# Side-chain replacements in a nanobody modelled against a DUF6415 family protein

The target was a DUF6415 family natural product biosynthesis protein from an unclassified Streptomyces.

Target sequence: MLGLLRRWAWTALDSEAVLDDVATALDGMTPSEEAIGTFVRRLRGHLMQLVDIAVSTRVRQKSAYADILIQQARALRAEEMPGGHHRGVPHLRRTAWFVSELLDQLVALGSIEGAA

Starting nanobody, numbered sequentially along the chain: QVQLQESGGGLVQTGGSLRLSCKASGRTSSIDDMAWSRQAPGKQREFVASILYFFDSTYYSGSVKGRFTVSRDNAKETVYLQMNDLKPEDSAVYYCAAIVRVSGGRRRAKADYWGRGTQVTVSS

Predicted structure:
Amino acid sequence: MLGLLRRWAWTALDSEAVLDDVATALDGMTPSEEAIGTFVRRLRGHLMQLVDIAVSTRVRQKSAYADILIQQARALRAEEMPGGHHRGVPHLRRTAWFVSELLDQLVALGSIEGAA
Amino acid sequence: QVQLQESGGGLVQTGGSLRLSCKASGRTSSIDDMAWSRQAPGKQREFVASILYFFDSTYYSGSVKGRFTVSRDNAKETVYLQMNDLKPEDSAVYYCAAIVRVSGGRRRAKADYWGRGTQVTVSS
């Protein structure tokens, strides 16, 4: 059993994959009902990874907006996964928006290498 | 380029209610998000609630969820914070913030503008 605080080893974020998923979700094409679940799961995964990076790099102390974004992301993450297409598309797009915004802030604050 | 004016603070007894207002002026069409934060003496500023304009969705800290409601009147460029069931630990200066899109810089840069705050004091 873990008796000591385990430091989480995290790998470099695949920022291109994140950006590709964001662009797909916000592109304006309505995804199929089958595709929504896959996209939502990936985007929620991206969001959780970005929140972990933000906390570990202490951006909350550096930026009031980043703190607001983290709190909004935590609230969104607590929402139940939507069922069906009509509830799924708005949730997909909100999730993609938060991923995009948090990524942009972490790049601007030097917590993540910018995609040049 | 965005100015914010809070109003509605004051003294209220435990269990009471207050409604704060935040009027935005200037380049308000670029506002993406409005938020409320608070700061008690000797404490760090903490998030209270926000409304994201794009989705018209609201978010709350755990300490105020269920008691506070943030809302928006687009016609008046005003955001409200309805505070019910107030407790002494809610006593603080309440600040309104606007998150605003700005041009230039890398990616979609944002700036935050803050009001001067309004005092809320909850007596036991």
């Amino acid at each position: 059993m873990l008796g000591l605080l385990r430091r989480w080893a995290w790998t470099a974020l695949d920022s291109e994959a994140v950006l590709d998923d964001v662009a797909t979700a916000l592109d304006g094409m309505t995804p199929s009902e089958e595709a929504i679940g896959t996209f939502v799961r990936r985007l929620r995964g991206h969001l959780m990874q970005l929140v972990d990076i933000a906390v570990s790099t202490r951006v909350r102390q550096k930026s009031a907006y980043a703190d607001i974004l983290i709190q909004q992301a935590r609230a969104l993450r607590a929402e139940e996964m939507p069922g069906g297409h009509h509830r799924g598309v708005p949730h997909l797009r909100r999730t993609a928006w938060f991923v995009s915004e948090l990524l942009d802030q972490l790049v601007a604050l030097g917590s993540i290498e910018g995609a040049a | 380029q965005v100015q914010l004016q809070e109003s509605g603070g004051g003294l209220v007894q435990t269990g009471g209610s207050l409604r704060l207002s935040c009027k935005a002026s200037g380049r308000t069409s670029s506002i993406d998000d409005m938020a409320w934060s608070r700061q008690a003496p000797g404490k760090q500023r903490e998030f209270v609630a926000s409304i994201l304009y794009f989705f018209d969705s609201t978010y709350y800290s755990g300490s105020v969820k269920g008691r506070f409601t943030v809302s928006r009147d687009n016609a008046k460029e005003t955001v409200y914070l309805q505070m019910n069931d107030l407790k002494p630990e809610d006593s603080a200066v309440y600040y309104c913030a606007a998150i605003v899109r700005v041009s230039g810089g890398r990616r979609r840069a944002k700036a935050d503008y803050w009001g001067r705050g309004t005092q809320v004091t909850v007596s036991s």

All structures and outcomes below were predicted by computer, and none was tested experimentally.

(1) The first mutant was R106Y/K110R, both in the binder's CDR3. R106 had no stable contact with the target, while K110 lay against target Y65 and formed a salt bridge with target E101. The predicted effect was positive, and this became the working design. Y106 also stayed free, R110 preserved both lysine contacts, and binder R107 lost a salt bridge to target D104. Arginine's broad charged group may suit the Y65/E101 site, although the two replacements were not separated.

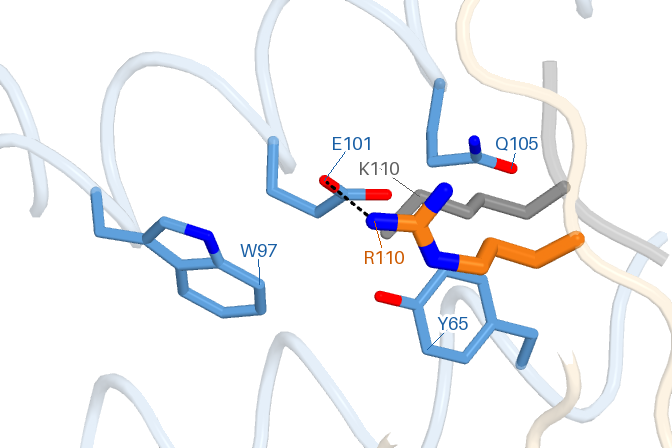
K110R beside target Y65, W97, E101 and Q105, with the old side chain gray, the new one orange and target residues blue. In every panel, a dashed line is a polar contact in that particular model; the text counts only contacts that most of the models share.

(2) S57Q/A97F enlarged two small residues: S57 in CDR2 grazed target R94, and A97 in CDR3 grazed target I68. The mutant was inferior by the score and was dropped. Both new side chains packed against those partners, but binder A35 lost target I68, and binder Y59 lost target L76 and its hydrogen bond to R94. The added bulk may have displaced useful neighbors.

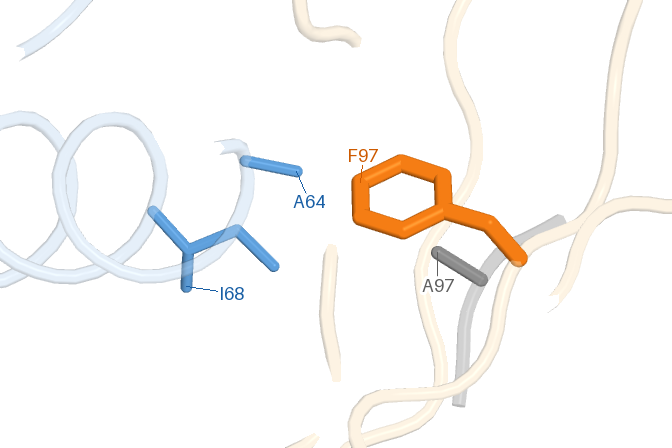
A97F with target A64 and I68.

(3) M34V altered a CDR1 residue that made no lasting target contact. By the model, the mutant was more likely to bind, and it became the working design. V34 did not engage the target either, so contacts did not explain the gain. This position usually faces the nanobody core, making an indirect effect plausible.

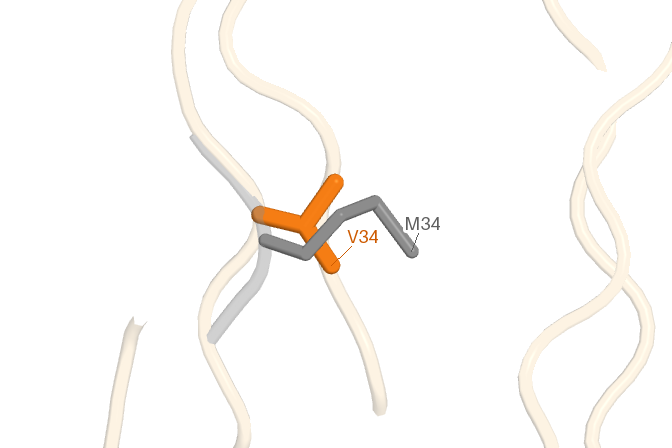
M34V, with no target residue near enough to be drawn.

(4) D33V/R110K replaced a CDR1 aspartate hydrogen-bonded to target Q72 and the arginine contacting target Y65 and E101. The mutant was expected to be a much weaker binder and was discarded. V33 only brushed target Y65, I68 and Q72, whereas K110 kept both arginine contacts. Binder R108 lost its salt bridge to target D104. Placing a nonpolar side chain beside Q72 may have been costly, but the lysine could also have contributed.

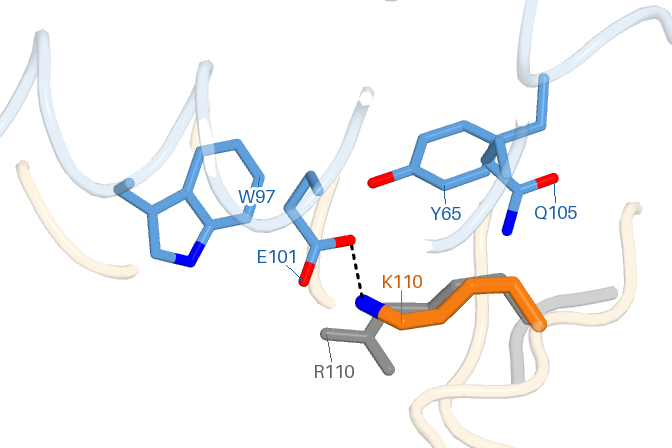
R110K with target Y65, W97, E101 and Q105.

(5) A35Y/F55Y/I99V changed one residue in each CDR. A35 rested on target I68, F55 on target R93, R94 and W97, and I99 on target Y65. The predicted effect was strongly negative, and the working design was retained. The model found no reliable binding position. Crowding by tyrosine at 35 was one possible cause, but no single replacement could be blamed.

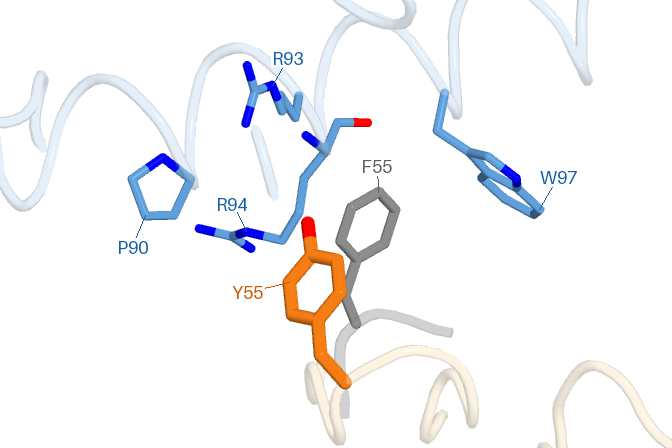
F55Y, laid onto the earlier design's pose, with target P90, R93, R94 and W97.

(6) S57A removed the hydroxyl from the binder serine at the edge of target R94. The model rated the mutant less likely to bind, so serine stayed. A57 made the same marginal contact, leaving the decline unexplained, though the hydroxyl might support the CDR2 loop.

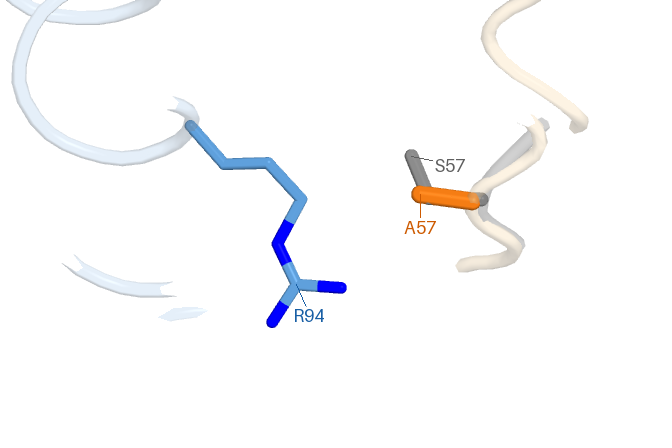
S57A with target R94.

(7) In V34I/R107Y/R110K, the original V34 was clear of the target, R107 was again paired with target D104 in the current model, and R110 contacted target Y65 and E101. The score was essentially unchanged, and the mutant was not adopted. Neither I34 nor Y107 held a target contact, while K110 kept both partners and added a hydrogen bond to Y65. Gains and losses may have cancelled; lysine at 110 was evidently tolerable in this combination.

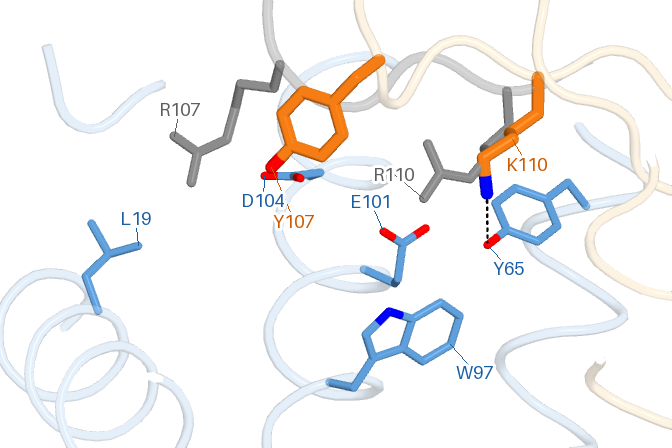
R110K and R107Y with target L19, Y65, W97, E101 and D104.

(8) D33T/Y106R/A109E replaced the aspartate bonded to target Q72 and two CDR3 residues without regular contacts. Expected to be a stronger binder, this mutant became the working design. T33 lightly touched target I68 and Q72, the restored R106 formed a salt bridge with target D104, and E109 remained free. Binder I99 gained target I68 and binder D112 gained target A64, while framework residues F47 and W114 lost some packing. The new charge pair or the shift toward CDR3 contacts may have helped. The hydrogen bond from position 33 appeared dispensable.

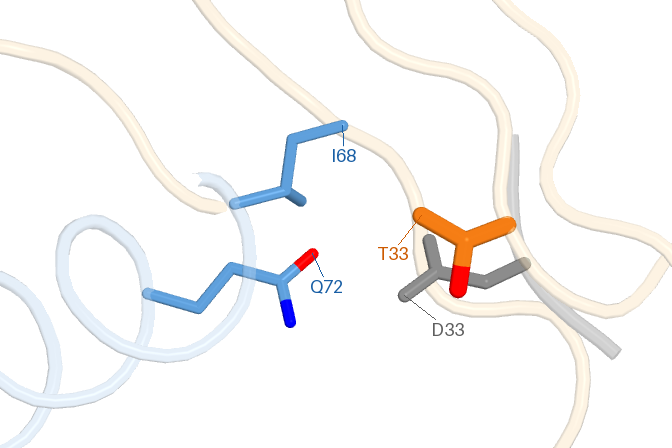
D33T with target I68 and Q72.

(9) T33Q/R110K lengthened the threonine near target I68 and Q72 and replaced the arginine at target Y65 and E101. The result was inferior by the score and was set aside. Q33 hydrogen-bonded to Q72, and K110 retained both contacts. However, binder Y59, I99 and D112 lost target Q72, I68 and A64, respectively, as framework packing returned. The new bond apparently did not offset this rearrangement.

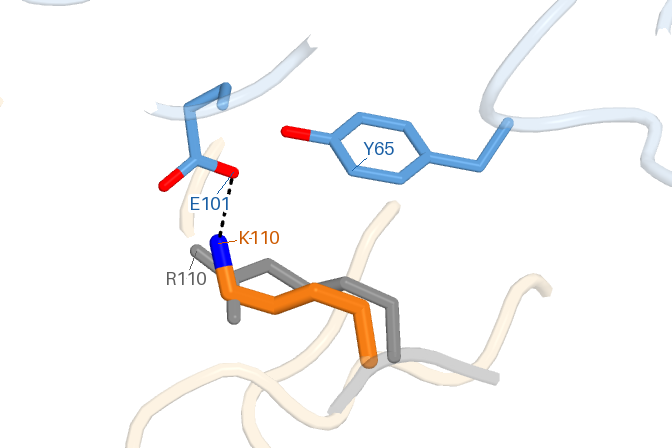
R110K with target Y65 and E101.

(10) L52Y changed the CDR2 leucine seated against target W97 and F98. By the model, the mutant was far less likely to bind, and leucine was kept. No dependable pose emerged. Tyrosine was probably too large or too polar for the space beside these two aromatic rings.

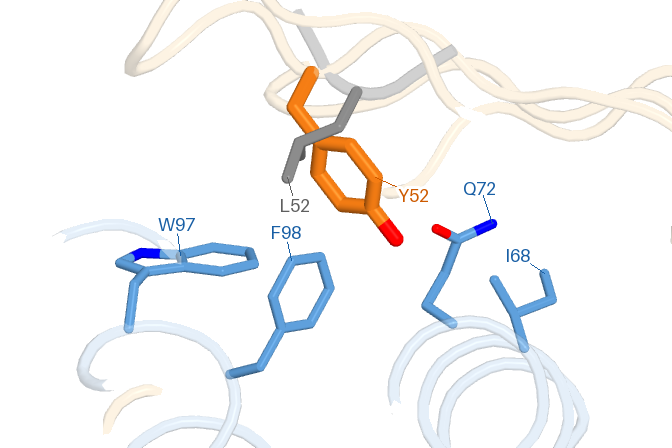
L52Y with target I68, Q72, W97 and F98.

(11) L52V/R110Q shortened that same leucine and removed the binder charge paired with target E101. The predicted effect was large and negative, and neither replacement was kept. The binder shifted, with V52 reaching target W97 but not F98, and Q110 packing on target Y65 without a salt bridge. Either loss could have mattered. Together with L52Y, this suggested a narrow size preference at 52.

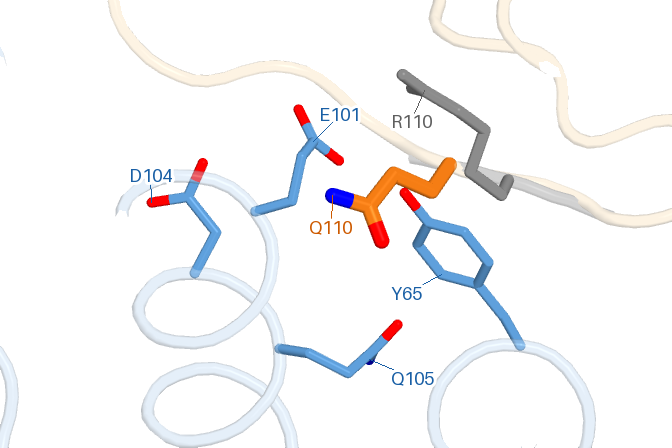
R110Q with target Y65, E101, D104 and Q105.

(12) Y59I replaced a CDR2 tyrosine that packed against target Q72, A75, L76 and F98 and hydrogen-bonded to target R94. The mutant was expected to be a weaker binder and was rejected. I59 retained only F98, although the backbone of binder T58 picked up a hydrogen bond to R94. Isoleucine probably lacked the reach to span this patch.

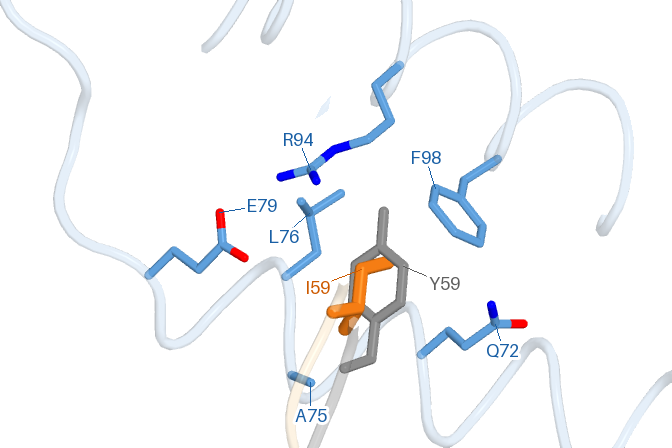
Y59I with target Q72, A75, L76, E79, R94 and F98.

(13) R107Y/R108Y exchanged two CDR3 arginines. R107 now had no persistent contact, while R108 lay against target D104 and made a backbone hydrogen bond with target Q105. The mutant was superior by the score and became the working design. Y107 packed against D104 and hydrogen-bonded to it; Y108 kept the backbone bond and packed on target A108. Tyrosine's combination of ring and hydroxyl may suit this partly polar helix surface. Y107 had made no such contacts in mutant 7, so its role probably depended on the surrounding loop.

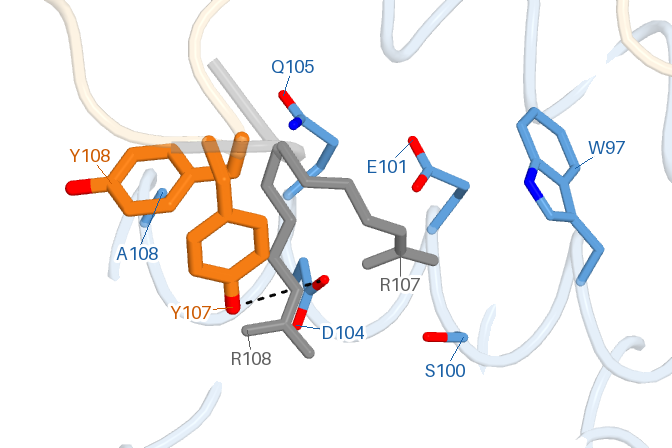
R107Y and R108Y with target W97, S100, E101, D104, Q105 and A108.

(14) F55M/Y108F replaced the phenylalanine on target R94 and W97 and the tyrosine at target Q105 and A108. The model judged binding much less likely, and the mutant was abandoned. M55 contacted target P90 and R94 but not W97. F108 kept the backbone bond but packed on target D104 instead of A108, and binder Y107 lost D104 altogether. Binder S57 took over the R94 hydrogen bond from binder Y59. Lost aromatic packing, a disturbed CDR3, or both could have been responsible.

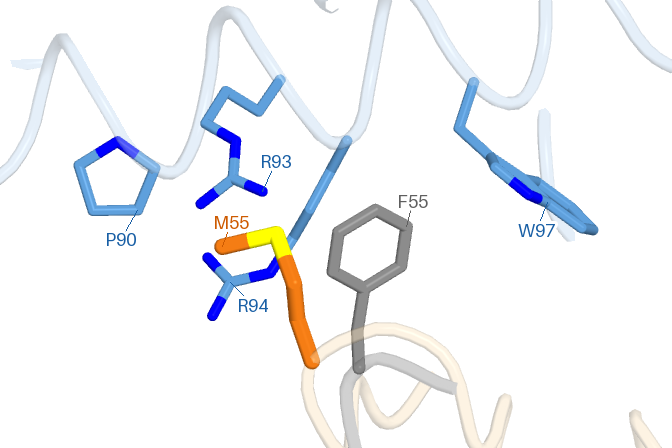
F55M with target P90, R93, R94 and W97.

(15) Y59N put a short amide in place of the tyrosine spanning target Q72, A75, L76, R94 and F98. A much weaker binder was predicted, so tyrosine remained. The mutant could not be placed on the target with confidence. Asparagine probably neither covered the nonpolar surface nor reached R94.

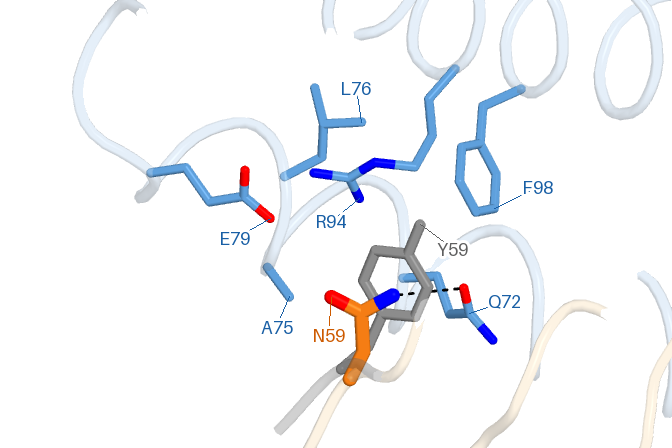
Y59N with target Q72, A75, L76, E79, R94 and F98.

(16) Y59A/R110K removed the same tyrosine's ring and replaced the arginine at target Y65 and E101. The predicted effect was negative, and the working design stood. A59 touched only target Q71 and Q72, and K110 kept Y65 but not the salt bridge. New hydrogen bonds from binder S57 to target Q72 may have partly compensated. The result fit a preference for tyrosine at 59, without isolating it.

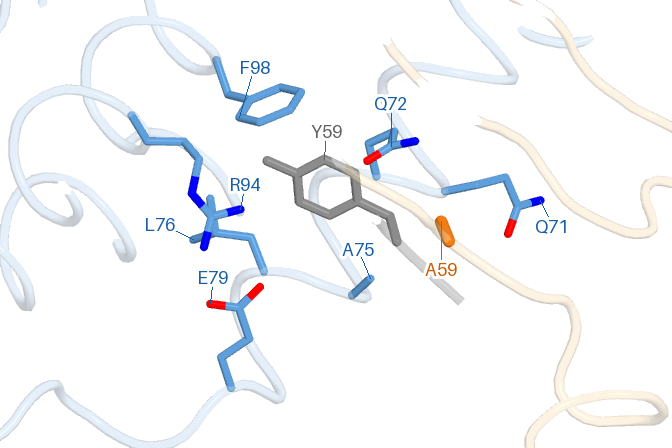
Y59A with target Q71, Q72, A75, L76, E79, R94 and F98.

(17) S57N/Y108H changed the serine bordering target R94 and the tyrosine contacting target Q105 and A108. The mutant was far inferior by the score and was not kept. N57 only skimmed target Q72, R94 and F98. H108 preserved the backbone bond but lost target A108, and binder Y107 lost its hydrogen bond to target D104. As in mutant 14, this hinted that Y108 helped position Y107, although the change at 57 could also have been harmful.

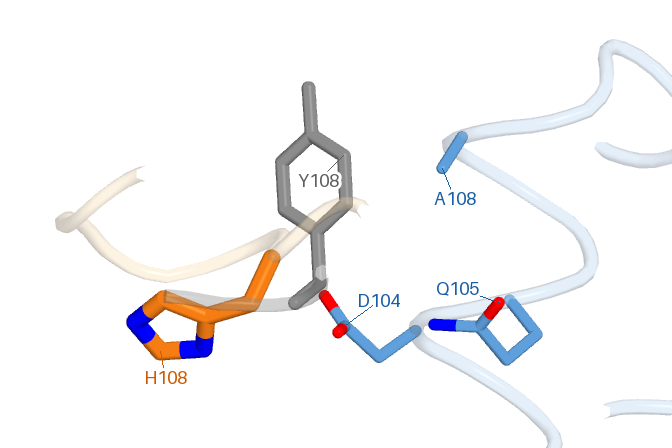
Y108H with target D104, Q105 and A108.

The best design overall was mutant 13, which carried D33T/M34V/R107Y/R108Y/A109E/K110R relative to the start. It was expected to be a much stronger binder than the starting nanobody, and its interface was modelled with confidence.

Final sequence: QVQLQESGGGLVQTGGSLRLSCKASGRTSSIDTVAWSRQAPGKQREFVASILYFFDSTYYSGSVKGRFTVSRDNAKETVYLQMNDLKPEDSAVYYCAAIVRVSGGRYYERADYWGRGTQVTVSS

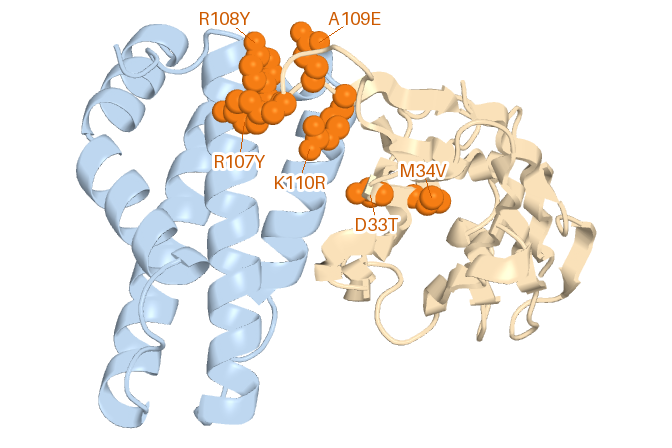
The final complex, with the target pale blue, the binder pale orange and side chains differing from the start shown as orange spheres.

The predictions favored a binder that covered the target's helical face with closely fitted nonpolar and aromatic side chains. In CDR2, they favored leucine at 52 against target W97 and F98, and tyrosine at 59 across target Q72, A75, L76 and F98, with a hydrogen bond to R94. Binder F54 and F55 added packing on target W97, and binder S50 hydrogen-bonded to target Q72. Binder A35 and I99 covered target I68, with I99 also reaching Y65.

In CDR3, the favored arrangement was a positive residue at 110, apparently best as arginine, against target Y65 and E101, plus tyrosines at 107 and 108 along target D104, Q105 and A108. Valine was preferred to methionine at 34, away from the interface. Replacements to avoid, by the model, were those that resized L52, shortened Y59 or substituted S57. Mutants that altered F55 or Y108, neutralized 110, or added bulk at 35 or 97 also fared poorly, although each carried other replacements.